The starting design was a nanobody (VHH) of 115 residues, modelled against a lysozyme inhibitor LprI family protein from Plasticicumulans sp. All structures and binding effects described here are computed estimates that only experiments could confirm. Residues are numbered sequentially along each chain, not by an antibody scheme.

Target sequence: MQPIPGCLLDFELAPHRSIVDTDHFDCLPWPLPDCIGLRARPPCIRSCVDMLPYWIALVLTLTAAAASAADPCRDPQTQAEMTRCAGEDYARADRELNAIYAQVRTALPEAERERLKLAQRAWIASRDADCELEPYGARGGSMEPMLMAACKADRTTQRTKWLKSLVEEGAR

Starting design: EVQLVESGGGLVQAGESLRLSCAASGSISSINEMGWYRQPPGKQREGVAAIKSNGRKFYAESVKGRFAISKANAKNTVYLQMNSLRPEDTAVYYCKVRTDDGIYWGQGTQVTVSS

The predicted pose of the binder on its target:
């Protein structure tokens, strides 16, 4: 998403051409007066992308449908996709852990916040080491990286549950 | 105390199919992963396929497209459908189950694919 503008563009000049010339497309007439006319706000791009209200609507529907129907992580076909999808599971678990850690830190008495930080650092080191070891039966093979990422996702999800339990309502 | 029993191995000719099963019994806590590993003659054990509790499936490159892993949660059982078998698929196949309490392995079932 450049400026799509990018439109516009950036360095459209100074650098000198050496980088180049991607002077885009600011110029194509579009059906709608403003963009297409390239004046008012020529996105040309734009909004750019207008060509046609119908054309834009058609493109949006196609891309939305395609995006929703083409989840490559439902049935990944290559080793790289399987690994990336396991990495996305880990990234999601990591974001949830960080959000819960922040909530727990705020809910604990201030005197306990350093202990929480030390415990979390020790746990991170332990998770990473255990998940390096756990897939030893796949060491060197194509499944190793995806199993390592999946291990981290599982352990991170379990840690989040434990952190929640430190301050869960009902703990008297 | 979790026990794994594999079945379905045997001798087949290249191009044929086999289906392996592994049933987990005993005191089973939450299962996080079920999978299949194999040890070819004279080689180290290698991963074949795994299925995670969230349904994510993983396959080694050498079997993707030919093998399919699935599970029956109500029976704590994992399956490996092995199609288009090749002589290099000859190995002892082991079931692996990871639970909250630990990792468990089956005793292995022999698969032999003759050319």

The nanobody lay against a mostly helical surface. From CDR2, K52 formed a salt bridge with the target's D154, N54 and R56 engaged its D89, and F58 rested on its A86, M146 and A150. From CDR3, R98 bridged the target's E134 and D154. The framework also took part, with Y37 against the target's G137, A60 against its M143, and E61 and K64 along its stretch from P76 to M82.

## Trial 1

With K52R in CDR2 and T99S and D100E in CDR3, the nanobody was more likely to bind, by the model. R52 kept the lysine's contacts, lying on the target's A150 and pairing with D154. Position 99 made no lasting contact either way. D100 had only grazed the target's Q158, whereas E100 made a backbone hydrogen bond to it and a salt bridge with K161.

Glutamate's extra reach is a plausible source of the gain, though no replacement was tested alone. This variant became the working design.

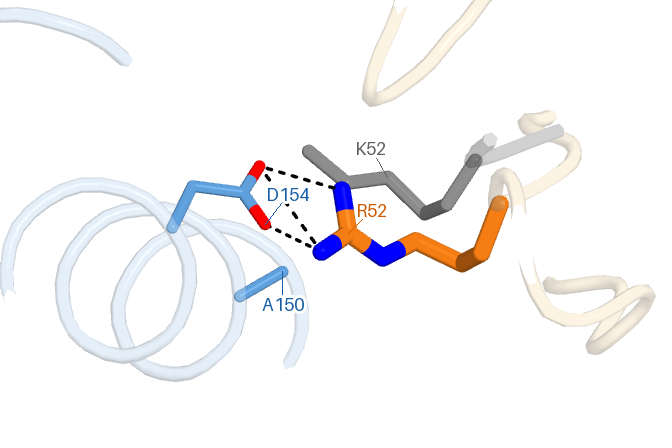
K52R beside the target's A150 and D154, with the old side chain gray, the new one orange and target residues blue. Only one of the repeated predictions is pictured each time, with dashes for its possible hydrogen bonds; the description keeps to bonds found in a majority of the models.

## Trial 2

A50S, G55L and Y59F, all in CDR2, left the design less likely to bind in the model. S50 brushed the target's M143 and L147 as alanine had, L55 lost glycine's faint contact with R74, and F59 kept the backbone hydrogen bond to Q79 and the contact with M82. These small shifts do not explain the decline. The replacements were dropped.

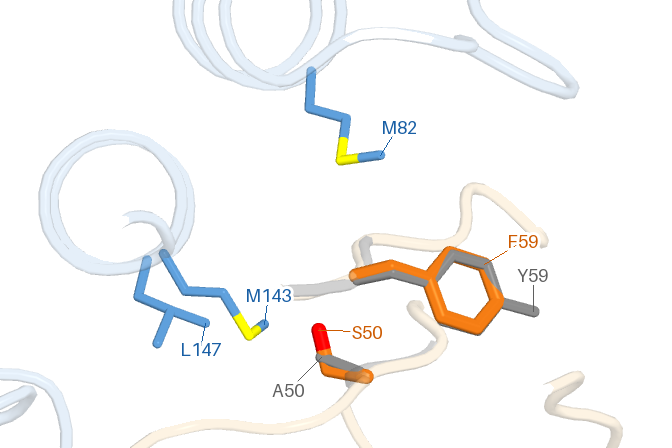
Y59F and A50S with the target's M82, M143 and L147.

## Trial 3

F58M alone, in CDR2, raised the modelled likelihood of binding. The phenylalanine had touched the target's M82, A86 and M146, while methionine lay against M146 only. A flexible chain may fit this methionine-rich patch with less strain than a rigid ring, although the contacts do not show why. M58 was carried forward.

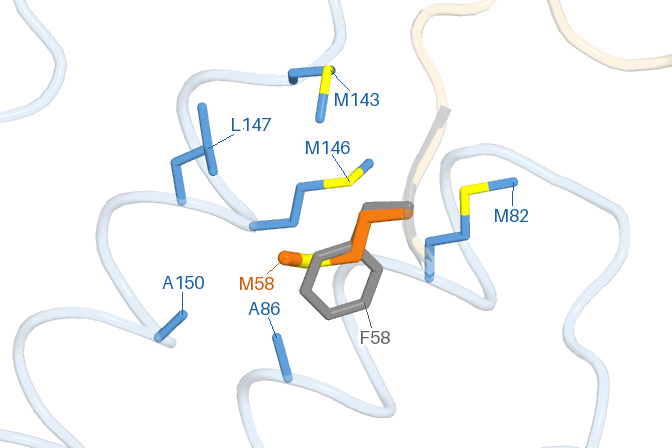
F58M among the target's M82, A86, M143, M146, L147 and A150.

## Trial 4

N32M in CDR1, with R52Y and R56Q in CDR2, made binding far less likely, by the model, and the variant could not be placed reliably. N32 had touched the target's D154, and R52 and R56 had formed salt bridges with D154 and D89. Neither tyrosine nor glutamine is positively charged, which probably left those aspartates poorly matched. The working design stayed as it was.

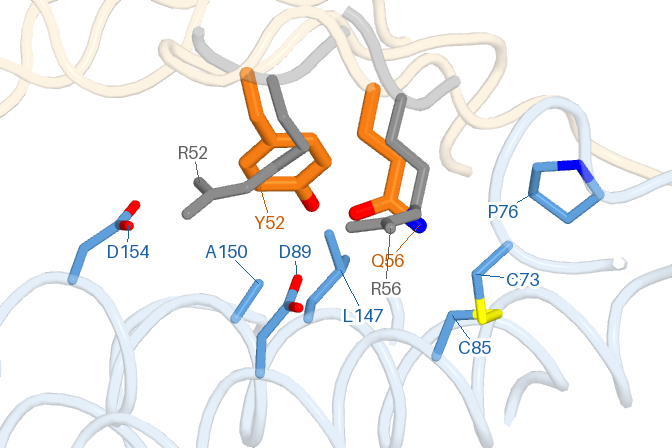
R56Q and R52Y near the target's D89, D154 and neighbouring residues.

## Trial 5

The model rated R56Y and K57L in CDR2, plus I103K in CDR3, as much less likely to bind, and found no dependable pose. R56 had paired with the target's D89 and hydrogen-bonded to the C73 backbone. K57 had only skimmed the target, and I103 had leaned on its E134. Losing the arginine may have contributed, but the effects could not be separated. None was kept.

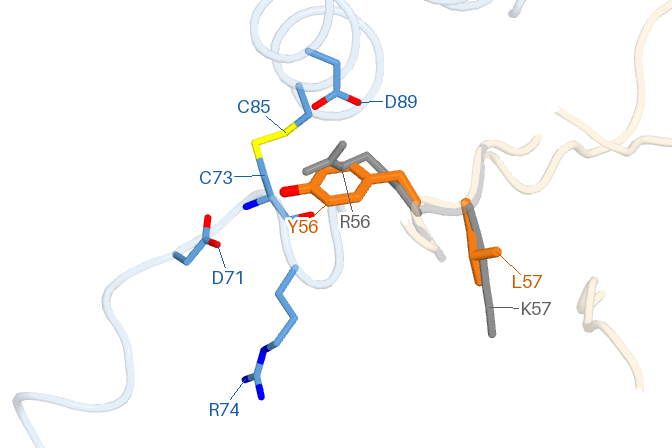
R56Y and K57L, laid onto the earlier design's pose, near the target's C73, R74 and D89.

## Trial 6

After R52V, M58V and R98L, the predicted chance of binding fell steeply, and the complex had no trustworthy arrangement. Both arginines had paired with the target's D154, R98 had also paired with E134, and M58 had covered M146. Hydrophobic side chains cannot balance those acids, and valine has less reach than methionine. The set was discarded.

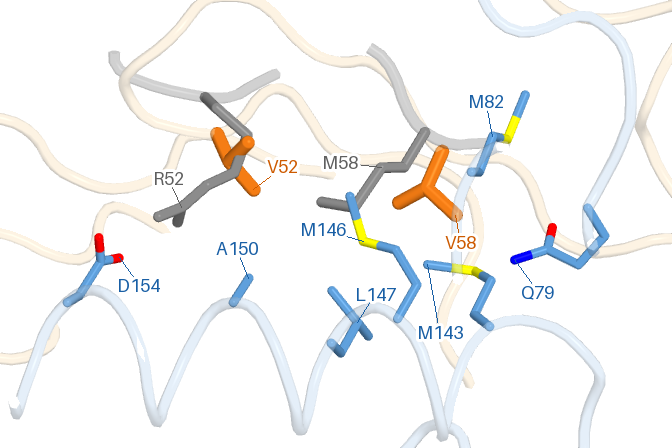
M58V and R52V with the target's M146, A150, D154 and nearby residues.

## Trial 7

R52G, K57Y and Y59V together gave a nanobody far less likely to bind, by the model. G52 lost the arginine's hold on the target's A150 and D154. Y57 improved on lysine's glancing contact, hydrogen-bonding to the target's D75 and resting on P76, while V59 preserved the contacts with Q79 and M82. The new contacts at the edge apparently could not make up for a missing central salt bridge. The working design was retained.

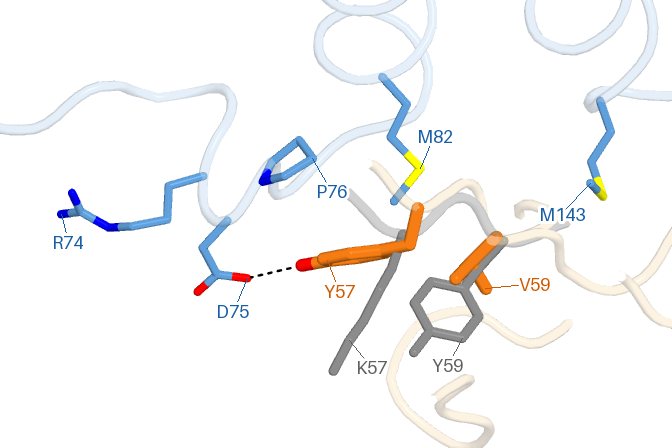
Y59V and K57Y near the target's D75, P76 and M82.

## Trial 8

S29T in CDR1 left the nanobody about as likely to bind as before, by the model. Neither serine nor threonine made a lasting contact, so the added methyl group presumably had nothing to act on. S29 stayed.

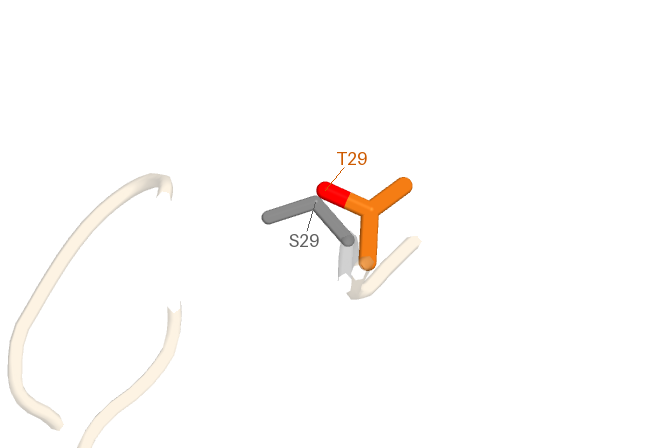
S29T, with no target residue close enough to be drawn.

## Trial 9

Combining N32Y, M58L and S99N made binding much less likely in the model, which gave no reliable placement. N32 had lain against the target's D154 and M58 against its M146, while S99 had no regular partner. A bulky tyrosine or a branched leucine might have crowded the interface, but the cause remained unclear. The variant was set aside.

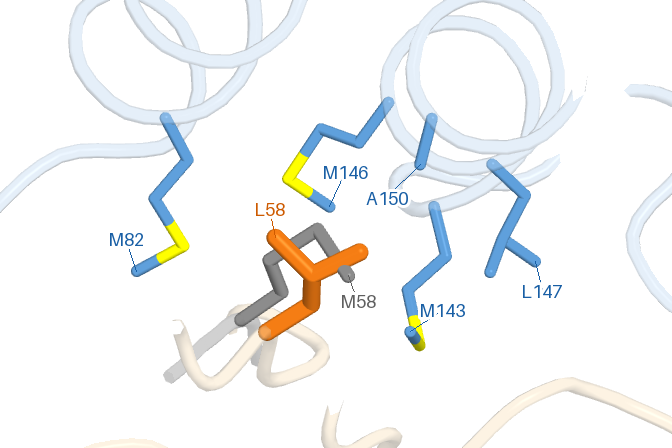
M58L with the target's M82, M143, M146, L147 and A150.

## Trial 10

N32E, M58F and I103S produced no clear change in the modelled likelihood of binding. E32 still touched the target's D154, now placing like charges together. The restored F58 spread beyond M146 to A86, L147 and A150, and S103 hydrogen-bonded to E134 where isoleucine had simply rested on it. Elsewhere, the binder's R52 and K64 gained salt bridges, while E100 lost its bond to the target's Q158. Gains and costs may have cancelled, and the working design was unchanged.

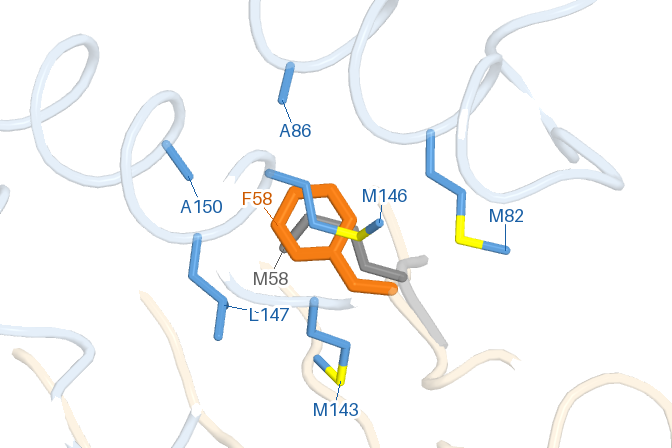
M58F among the target's M82, A86, M143, M146, L147 and A150.

## Trial 11

By the model, R52E, R56K and Y59F made the design far less likely to bind. E52 replaced the salt bridge to the target's D154 with a meeting of negative charges. K56 kept the bridge to D89 but lost the contacts with C73 and C85, and F59 held Q79 but not M82. The charge reversal was the most plausible main cause. Nothing was carried forward.

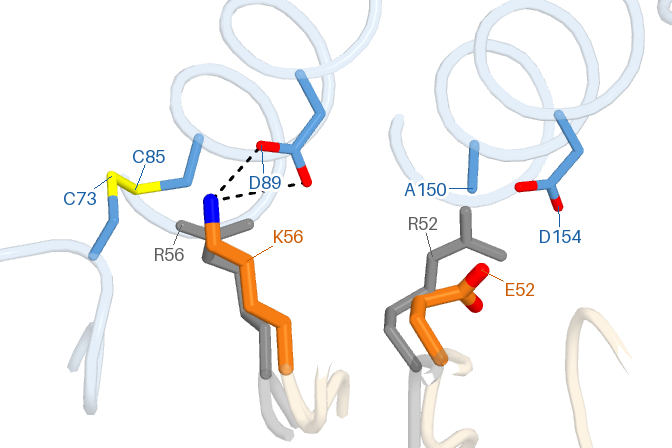
R56K and R52E with the target's C73, C85, D89, A150 and D154.

## Trial 12

A variant carrying R52W, R56Y and R98N was much less likely to bind, by the model, and its position on the target was unresolved. The arginines had supplied the salt bridges to the target's D89, E134 and D154. Aromatic rings and an amide can donate hydrogen bonds, but presumably could not substitute for that charge. The arginines stayed.

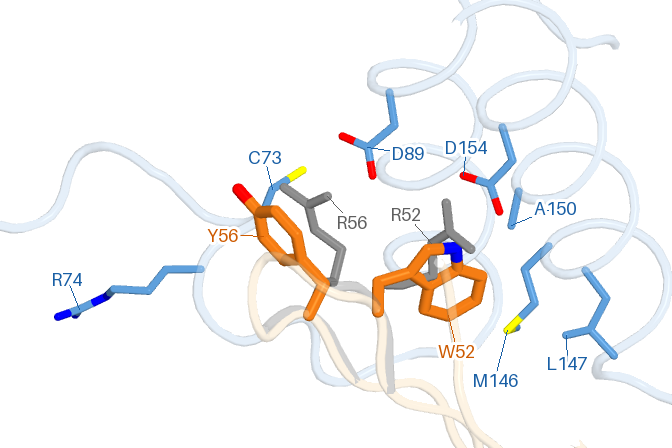
R56Y and R52W, laid onto the earlier design's pose, near the target's D89, A150 and D154.

## Trial 13

R98Y, a single replacement in CDR3, sharply lowered the modelled likelihood of binding. Arginine had bridged the target's E134 and D154 and touched C151. Tyrosine still leaned on E134 and found a hydrogen bond to R155, but lost the salt bridges, and the binder's E100 lost its bond to Q158. Because this replacement stood alone, it was the clearest sign that this acidic pair favors a positive partner. R98 was retained.

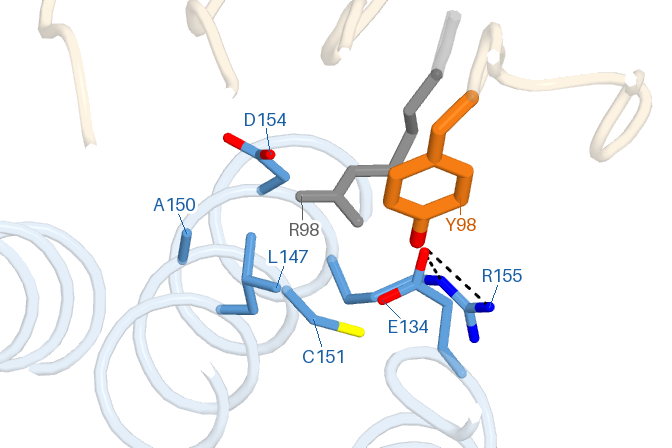
R98Y among the target's E134, C151, D154 and R155.

## Trial 14

With R52D, R56G and M58L, binding became far less likely in the model, and no credible pose emerged. Aspartate put a negative charge where R52 had paired with the target's D154, and glycine removed the side chain that had reached D89. Leucine replaced the methionine on the target's M146, as in trial 9. Any of these could have contributed, and all were dropped.

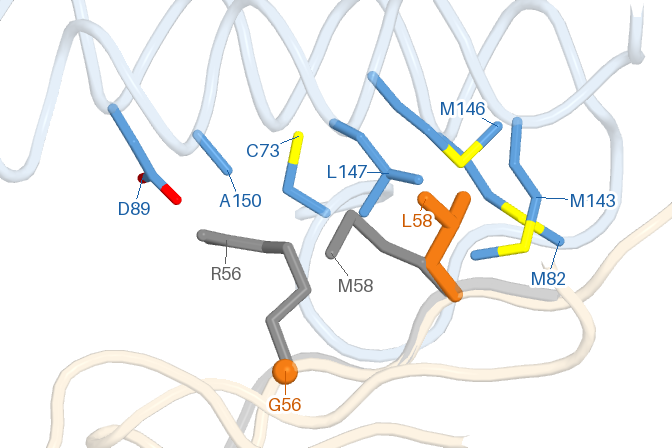
M58L and R56G, laid onto the earlier design's pose, near the target's C73, D89 and M146.

## Trial 15

R56Y, Y59K and E100S made the nanobody less likely to bind, by the model. Y56 lay across the target's C73, R74, C85 and D89 but formed no salt bridge. K59 preserved the contacts with Q79 and M82, and S100 kept the backbone bond to Q158 while losing the bridge to K161. Some framework contacts also disappeared.

The lost charge pairs may explain the decline. Tyrosine at 56 was evidently compatible with a pose, so it was probably not the whole problem in trials 5 and 12. The working design stood.

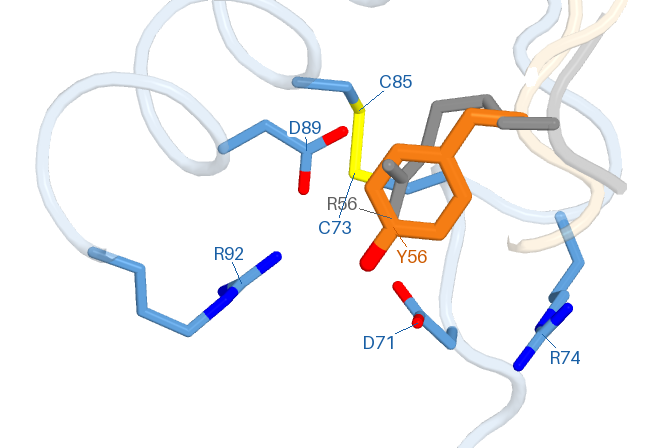
R56Y with the target's D71, C73, R74, C85, D89 and R92.

## Trial 16

The model judged A50P, R52K and N54H much less likely to bind and could not settle on a placement. K52 had paired with the target's D154 in the starting design, so suspicion fell on the other replacements. Proline may have distorted the strand where A50 had brushed M143 and L147, and histidine may have disrupted N54's hydrogen bond to D89. The variant was not adopted.

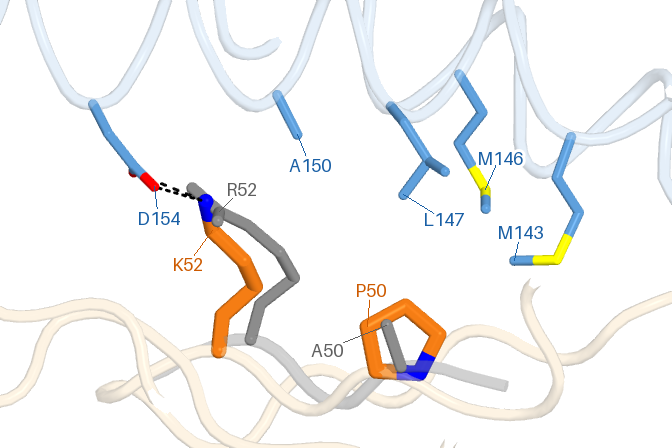
R52K and A50P with the target's M143, M146, L147, A150 and D154.

## Trial 17

N32E, Y59F and D101E yielded a design more likely to bind, by the model. E32 stayed against the target's D154 despite their like charges, F59 kept tyrosine's contacts with Q79 and M82, and position 101 still had no steady partner. Elsewhere, R52 gained a salt bridge with the target's D89, while R56 traded its hydrogen bond to C73 for simple contact.

R52's added bridge may have helped, but it also appeared in trials 10 and 13 without an overall gain, so the contacts did not fully explain the result. This variant became the working design.

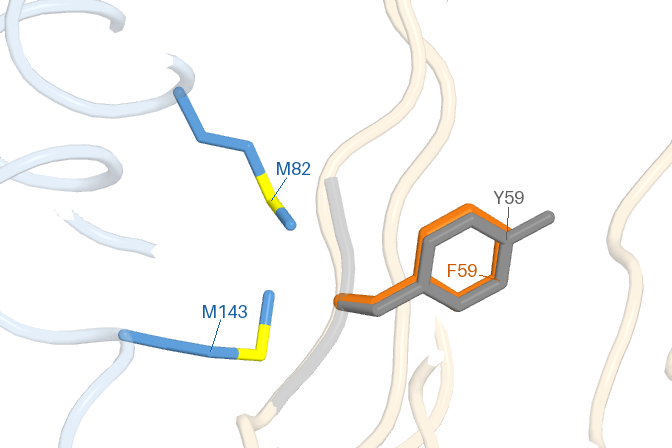
Y59F beside the target's M82 and M143.

## The final design

The design from trial 17 was the best overall, carrying N32E, K52R, F58M, Y59F, T99S, D100E and D101E. By the model, it was far more likely to bind than the starting design, and its interface was predicted with confidence.

Final design: EVQLVESGGGLVQAGESLRLSCAASGSISSIEEMGWYRQPPGKQREGVAAIRSNGRKMFAESVKGRFAISKANAKNTVYLQMNSLRPEDTAVYYCKVRSEEGIYWGQGTQVTVSS

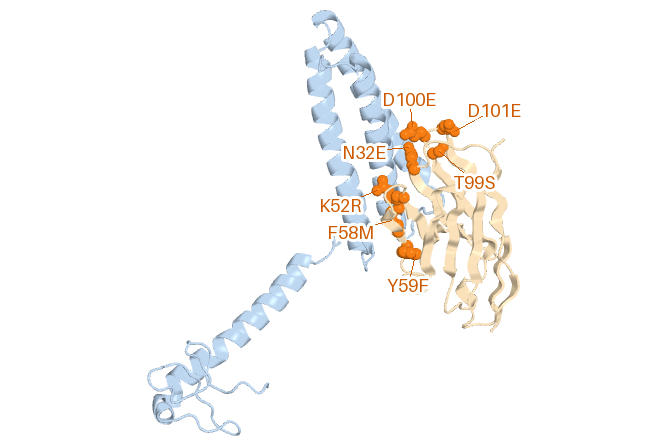
The whole final complex, with the target pale blue, the binder pale orange and side chains that differ from the start as orange spheres.

## What the target wants

The predictions favored long, positive side chains facing the target's D89, E134 and D154. The binder's R98 had the most direct support, while the case for R52 and R56 came from combined replacements. N54 added a hydrogen bond to D89, and at the rim a glutamate at 100 reached the target's K161.

Against the target's M146, methionine at binder position 58 was favored over phenylalanine when compared directly. Leucine and valine there appeared only in variants that fared poorly. Position 59 held the target's Q79 through its backbone whichever side chain was modelled, and the framework's Y37, A60, E61 and K64 extended the interface.

The predictions argued against neutral or acidic residues at 52, loss of the positive charge at 56 or 98, and, less certainly, proline at 50 or histidine at 54. They gave no reason to prize extra contacts that came at the cost of the central salt bridges.